Antibody variants against a cytoplasmic protein from Bacillales

The target was a cytoplasmic protein from Bacillales: MIKKQAILLNQCVAQVKGNVVSDMDGEKVMLSIKNGKYYNLGKMGGVIWELIEKPISVTELVTTLISEYEVEQLQCEGQVLSFLEMLLEEELVEVK

The starting Fv had a heavy chain (HC) and a light chain (LC), each numbered sequentially: VH: EVQLVESGAEVKKPGSSVKVSCKASGGTFLDSTFSWVRQAPGQGLEWMGRIFPFLGFARYAQKFQGRVTITADESTSTAYMELSSLRSEDTAVYYCARETIIKHDPIIEYWGQGTTVTVSS VL: QSALTQPASVSGSLGQSVTISCTGTSSDIGDDDVVSWYQQHPGKAPNLMIYDTNRPSGVSNRFSGSKSGNTASLTISGLQAEDEADYYCSSETFIGIYVFGGGTKLTVL

Predicted structure:
């Protein structure tokens, strides 16, 4: 487990390449060959995963999500940061 | 006003499973994170895990990894916790708890009334 | 796993002040961690009293929270009979992993 480390709102995040992603009943499931693990990203995790294919700031990512989904900005920021930090711990995303 | 109403008390045999529901009202379901916390008789609070309903993603305490499944159903504003392979030491009150984000940290703001689960041998 | 350490019990007389400590490692209680405090009366669900150094609406200003180093403290001033309860601290020690302290029974003498 990784200790809590902040990804800052103004930092950009992007996918680490080389993972295999499948859509299963509207949810994304990822196989990391490097880690030898499966990850269920779910529906919204899958949406986030697609949005970070190229580098995007966390602020821009959140703005996109709250424009399309009924969620408050501060709560969206917290949940997205928690998700991205979990992916960072698994070396599935990188901070630029 | 925020309310969390849990399902009724359960008596279970060892080796079975229990699924406790937590109906949330007030506030926006997707703005919240939900935790499950249990308390054995005369003991302290023990965090079991959390779900982020917006993300559909759950995290579990290591002790419960492999036995607990936490889910959420946005259409009914209900969170669920299922604990399998029950043992007598799983006898406890199971609380659902609604979290909010403060300075990007989750804190538990509201608690359900608790669901008593008794595992009798 | 890491656990937050609290004294098993504390006591104080009516009108006095008591302080309950909550100690962890730097990963449990670091500068950036939000430590919360919960009060629990017998047979009832816990109730949020303090988050970081703030009080939720409706919580008496007799309750205050502080943090120094890897120790958080709950101070209750002007002790009243209804303050007799169990008190728990909590924090997020790893990404997505939450922990509670062992709890402190407060007895009002």
């Amino acid at each position: 487990m990784i200790k809590k480390q902040a990804i800052l709102l103004n930092q950009c995040v992007a996918q680490v390449k080389g993972n295999v992603v499948s859509d299963m009943d509207g949810e994304k499931v990822m196989l990391s060959i490097k880690n030898g693990k499966y990850y269920n990203l779910g529906k919204m995790g899958g949406v986030i995963w697609e949005l970070i294919e190229k580098p995007i700031s966390v602020t821009e990512l959140v703005t996109t999500l709250i424009s399309e989904y009924e969620v408050e900005q501060l709560q969206c920021e917290g949940q997205v940061l928690s998700f991205l930090e979990m992916l960072l711990e698994e070396e599935l995303v990188e901070v630029k | 006003e925020v309310q969390l109403v849990e399902s009724g008390a359960e008596v279970k045999k060892p080796g079975s499973s229990v699924k406790v529901s937590c109906k949330a009202s007030g506030g926006t379901f997707l703005d919240s994170t939900f935790s499950w916390v249990r308390q054995a008789p005369g003991q302290g609070l023990e965090w079991m895990g959390r779900i982020f309903p917006f993300l559909g993603f759950a995290r579990y305490a290591q002790k419960f990894q492999g036995r607990v499944t936490i889910t959420a159903d946005e259409s009914t504003s209900t969170a669920y916790m299922e604990l399998s392979s029950l043992r007598s030491e799983d006898t406890a009150v199971y609380y659902c708890a609604r979290e909010t984000i403060i300075k990007h940290d989750p804190i538990i703001e509201y608690w359900g009334q608790g669901t008593t689960v008794t595992v009798s041998s | 796993q890491s656990a937050l350490t609290q004294p098993a019990s504390v006591s104080g007389s009516l009108g006095q002040s008591v302080t309950i400590s909550c100690t962890g490692t730097s990963s449990d209680i670091g500068d950036d961690d939000v430590v919360s405090w919960y009060q629990q009366h017998p047979g009832k669900a816990p109730n949020l009293m303090i988050y970081d150094t703030n009080r939720p609406s409706g919580v008496s200003n007799r309750f205050s929270g502080s943090k120094s180093g890897n120790t958080a403290s709950l101070t209750i001033s002007g002790l009243q009979a209804e303050d007799e309860a169990d008190y728990y601290c909590s924090s997020e020690t790893f990404i997505g992993i939450y922990v509670f302290g062992g709890g402190t029974k407060l007895t009002v003498l």

All structures and effects described here came from computation, and none was measured in an experiment.

The first step was LC Phe94Ser, at a phenylalanine that rested against target Met1. The mutation was predicted to be beneficial, and the variant became the parent. Serine made no lasting contact with the target, and HC contacts shifted elsewhere, without clearly explaining the gain.

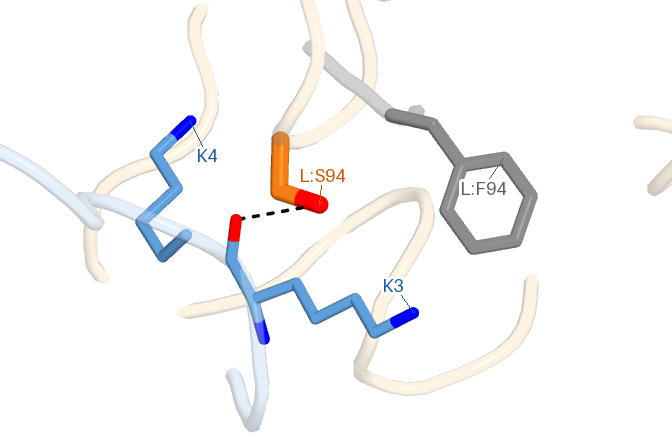
LC Phe94Ser near target Lys3 and Lys4, with the old binder overlaid on the new pose, the old side chain gray, the new one orange and target residues blue. Dashes in these pictures mark polar contacts in a single prediction; the description keeps to bonds found in a majority of the models.

Next, LC Ile95Val shortened a side chain that only grazed target Glu85. This was predicted to be neutral, so the parent stayed. Valine lay against target Glu85 and Met86, but changes in the HC contacts may have offset any benefit.

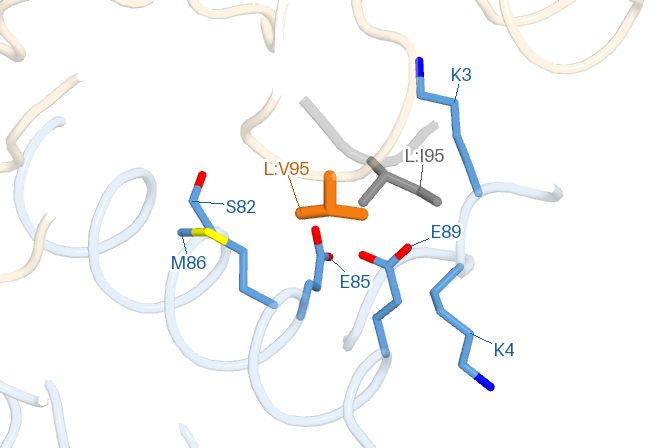
LC Ile95Val with target Lys4, Glu85 and Met86.

HC Ile101Tyr replaced an isoleucine that touched target Leu74 and Gln75. Predicted affinity rose, and the mutation was kept. The tyrosine lay over target Gly78, with its backbone hydrogen-bonded to Gln75. Glycine leaves an open patch on a helix, which a flat ring probably covered well.

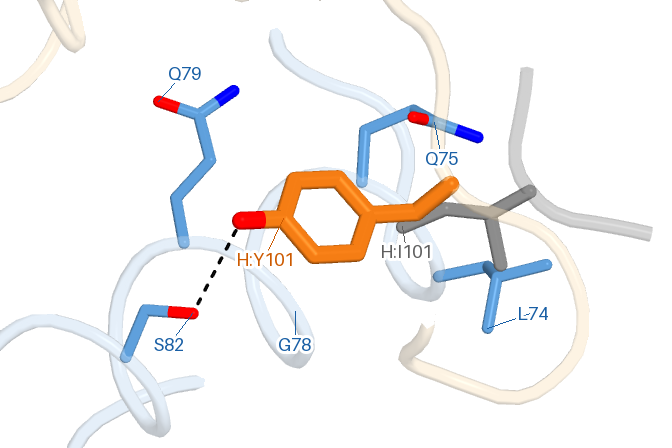
HC Ile101Tyr beside target Leu74, Gln75 and Gly78.

HC Phe57Pro removed an aromatic ring from against target Phe83 and Met86. The variant was expected to be a weaker binder and was set aside. Proline reached the same two residues, but it may have covered them less fully or strained the loop.

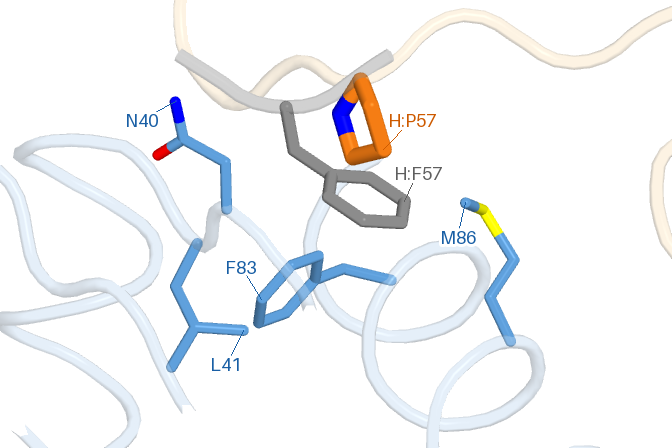
HC Phe57Pro facing target Phe83 and Met86.

In HC Ser32Tyr + HC Thr100Val, the serine had brushed target Gln79 and the threonine had hydrogen-bonded to target Gln75. Together the mutations were predicted to improve binding, and both were carried forward. Each new side chain only skimmed the same partner, while HC Thr33 gained contact with target Gln79. The pair may have settled the loops, though neither mutation could be credited alone.

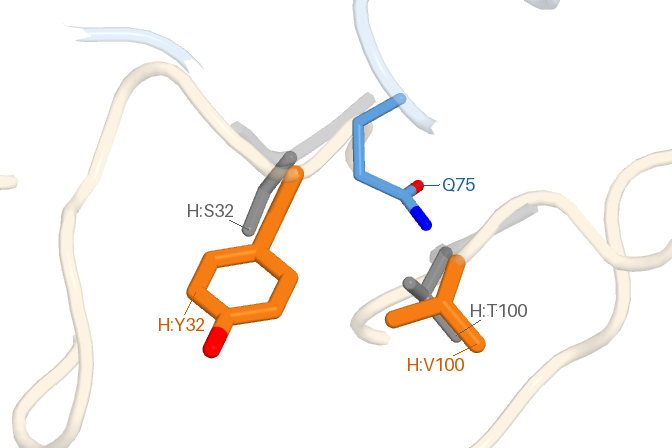
HC Ser32Tyr + HC Thr100Val near target Gln75.

Then came HC Tyr101Ile + LC Ile95Val. In this parent, the tyrosine touched target Gly78 and Gln79 and hydrogen-bonded to Ser82 as well as Gln75, while LC Ile95 grazed target Glu85 and Met86. Predicted affinity fell, and the pair was dropped. Isoleucine kept the backbone bond to Gln75 but lost the bond to Ser82, and valine met target Lys4, Ser82 and Glu85. Given the earlier single mutations, losing the tyrosine was the likelier cause.

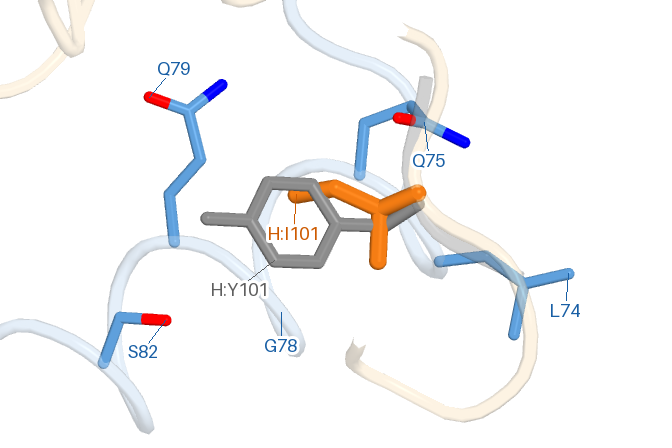
HC Tyr101Ile with target Gln75, Gly78, Gln79 and Ser82.

HC Asp31Phe changed an aspartate that touched target Val71 and hydrogen-bonded to the backbone of Glu72. It was predicted to be strongly deleterious and was not kept. Phenylalanine met target Tyr69 and Val71 and made a backbone bond to Gln79, but the Glu72 bond vanished, and HC Phe54 lost both Tyr69 and Val71. The new ring seemed to displace its neighbor.

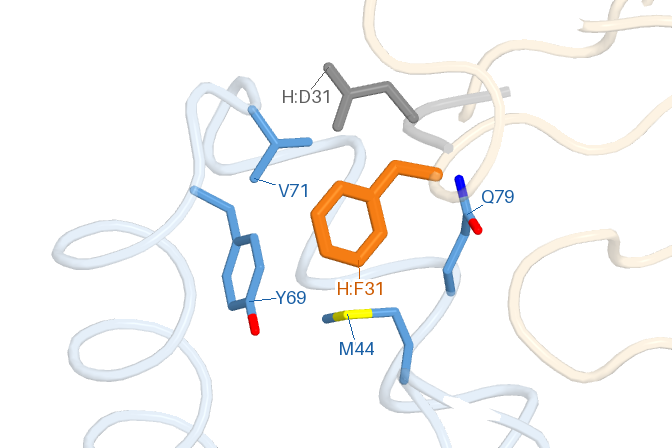
HC Asp31Phe near target Tyr69, Val71 and Gln79, with the old binder overlaid on the new pose.

HC Asp31Val + HC Phe54Trp altered the same aspartate, along with a phenylalanine nestled among target Met44, Leu65, Tyr69 and Val71. The pair was expected to hurt considerably, and the parent stood. Valine traded the Glu72 bond for a backbone bond to target Gln79, and tryptophan touched only target Met44 and Cys76. The lost bond, an oversized ring or both could have been responsible.

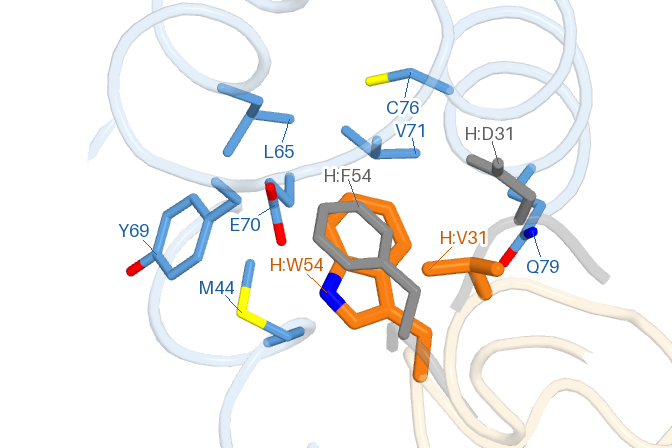
HC Asp31Val + HC Phe54Trp among target Met44, Tyr69, Val71, Cys76 and Gln79.

HC Tyr32Glu + LC Glu92Tyr replaced a tyrosine that skimmed target Gln79 and a glutamate with no stable target contact. Predicted affinity fell sharply, and neither mutation was retained. HC Glu32 still brushed Gln79 and LC Tyr92 just reached target Ser82, while HC Thr33 lost Gln79. These modest changes did not explain so large a drop.

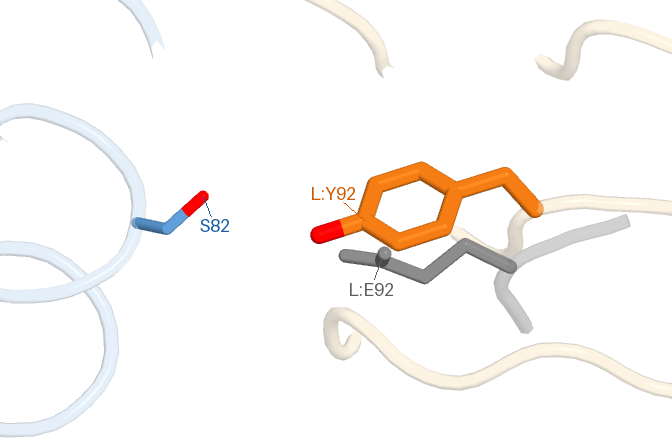
LC Glu92Tyr near target Ser82.

HC Tyr101Glu exchanged the ring that covered target Gly78 and Gln79 and bonded to Ser82. This was predicted to impair binding severely, so tyrosine stayed. Glutamate held only the backbone bond to target Gln75, and HC Asp31 and Thr33 lost contacts too. A flexible, charged side chain was probably a poor cover for this face of the helix.

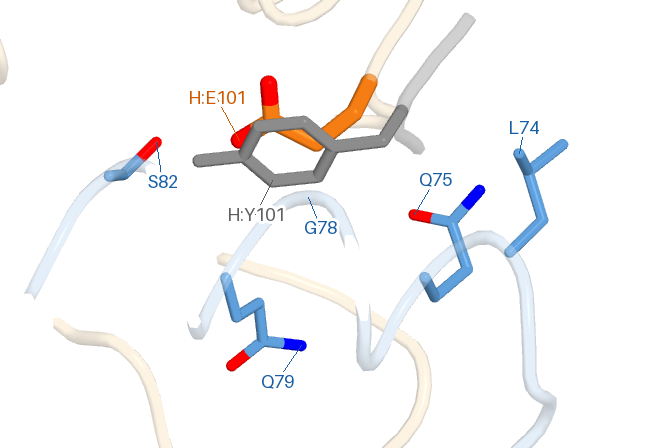
HC Tyr101Glu beside target Gln75, Gly78, Gln79 and Ser82.

LC Ile95Val was then tried alone on the current parent, where the isoleucine lightly touched target Glu85 and Met86. The variant was expected to be a stronger binder and became the parent. Valine sat against target Lys4, Glu85 and Met86, and HC Phe52 also gained Met86. Since this mutation had earlier been predicted to be neutral, its benefit apparently depended on the HC mutations adopted in between.

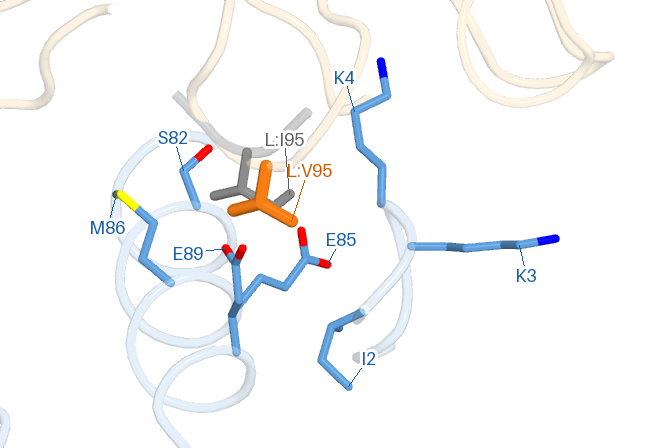
LC Ile95Val among target Lys4, Glu85 and Met86.

LC Asp32Arg reversed the charge of a residue with no persistent target contact. It was predicted to be deleterious and was discarded. Arginine found no partner either, but HC Thr33, Phe52 and Tyr101 lost their respective contacts with target Gln79, Met86 and Ser82, suggesting an indirect effect.

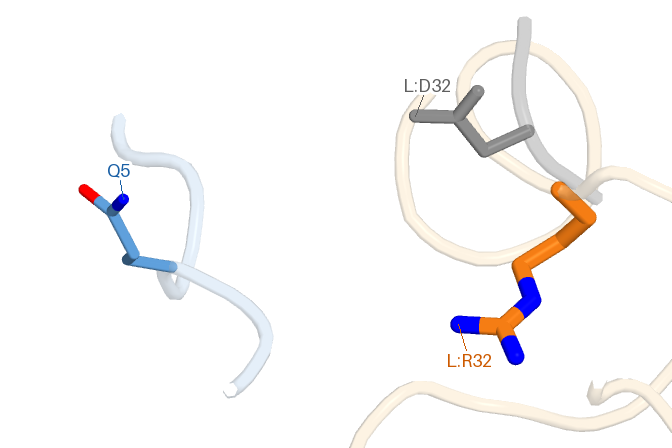
LC Asp32Arg near target Gln5.

LC Asp33Asn removed the charge from an aspartate that formed a salt bridge with target Lys4. Predicted affinity hardly moved, and the parent was retained. Asparagine only brushed the lysine, so the bridge probably contributed little, as is common for charges exposed to water.

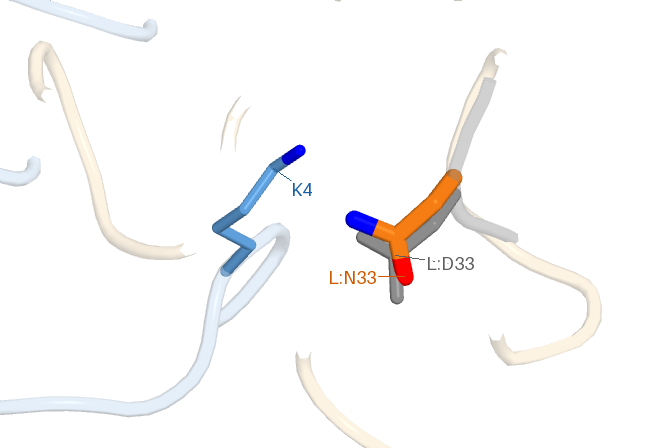
LC Asp33Asn beside target Lys4.

In HC Asp31His + HC Phe52Met, the aspartate had bonded to the backbone of target Glu72 and touched Gln75, and the phenylalanine had spanned target Gln79 and Met86. The variant was expected to be a much weaker binder and was dropped. Histidine touched target Val71 and Glu72 without the bond, methionine kept only Gln79, and HC Tyr101 lost its bond to target Ser82. The missing Glu72 bond was again a plausible cause, although the two mutations could not be separated.

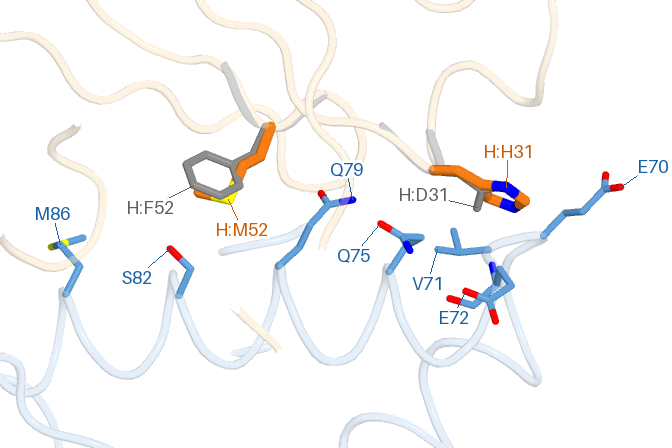
HC Asp31His + HC Phe52Met with target Val71, Glu72, Gln79 and Met86.

HC Thr33Tyr enlarged a residue that leaned on target Gln79. The mutation was predicted to impair binding greatly, and threonine stayed. Tyrosine kept that contact and added a hydrogen bond to the backbone of target Gln75, yet HC Asp31, Phe52 and Tyr101 all lost contacts. The bulky ring probably crowded its neighbors.

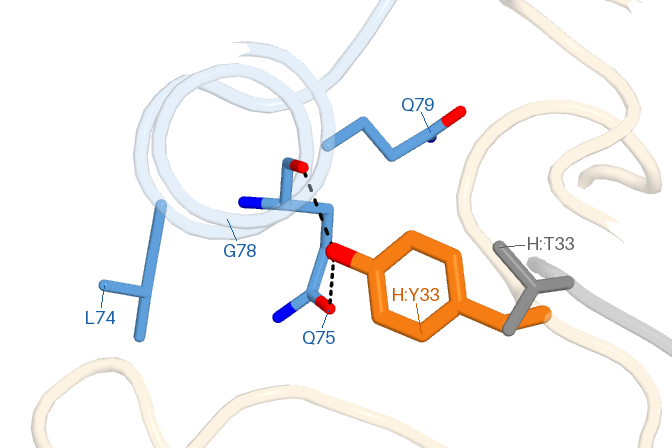
HC Thr33Tyr near target Gln75 and Gln79.

HC Arg59Ser shortened a residue that lay along target Met86 and formed a salt bridge with Glu89. The change was predicted to be neutral and was not adopted. Serine lost the bridge and scarcely reached Met86, suggesting that the arginine's contacts were dispensable.

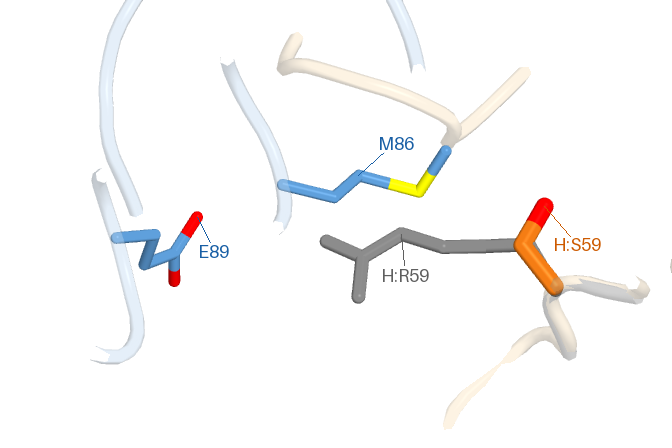
HC Arg59Ser with target Met86 and Glu89.

LC Asp32Asn neutralized an aspartate that had no regular partner on the target. Predicted affinity was essentially unchanged, and the parent stood. Asparagine made no lasting contact either. The earlier penalty for arginine therefore probably reflected its size or positive charge more than the loss of the acid.

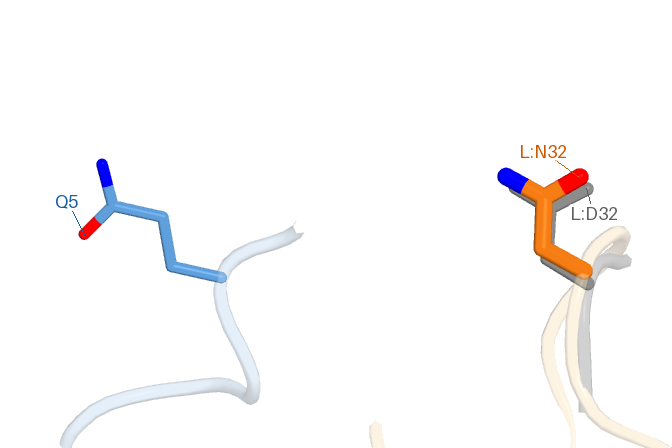
LC Asp32Asn near target Gln5.

The best design overall carried HC Ser32Tyr + HC Thr100Val + HC Ile101Tyr + LC Phe94Ser + LC Ile95Val. Its interface was modelled with confidence, and it was expected to be a much stronger binder than the start: VH: EVQLVESGAEVKKPGSSVKVSCKASGGTFLDYTFSWVRQAPGQGLEWMGRIFPFLGFARYAQKFQGRVTITADESTSTAYMELSSLRSEDTAVYYCAREVYIKHDPIIEYWGQGTTVTVSS VL: QSALTQPASVSGSLGQSVTISCTGTSSDIGDDDVVSWYQQHPGKAPNLMIYDTNRPSGVSNRFSGSKSGNTASLTISGLQAEDEADYYCSSETSVGIYVFGGGTKLTVL

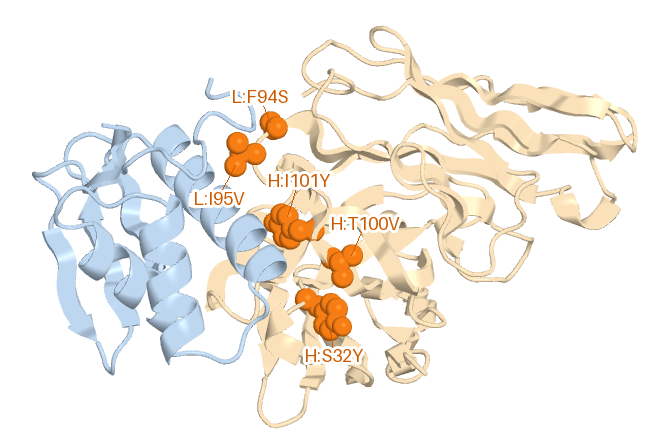
The whole final complex, with the target pale blue, the binder pale orange and side chains that differ from the start as orange spheres.

The predictions favored a binder that covered the target helix from Gln75 to Met86 with well-placed aromatic rings. Tyrosine at HC 101 lay over target Gly78 and bonded to Ser82, outperforming isoleucine and glutamate. HC Phe57 covered target Phe83 and Met86 and was preferred to proline. HC Phe52 spanned target Gln79 and Met86, and HC Phe54 met the hydrophobic patch around target Met44, Tyr69 and Val71, though neither was varied alone.

Around those rings, the predictions favored smaller residues: aspartate at HC 31 to bond to the backbone of target Glu72, threonine at HC 33, serine at LC 94 and, once the HC mutations were in place, valine at LC 95. HC Tyr32 and Val100 were favored as a pair, while the salt bridges from LC Asp33 and HC Arg59 each appeared optional. The changes to avoid, by these predictions, were bulky rings at HC 31 or 33, arginine at LC 32, the combination of HC Glu32 and LC Tyr92, and loss of the aromatic side chains at HC 57 or 101.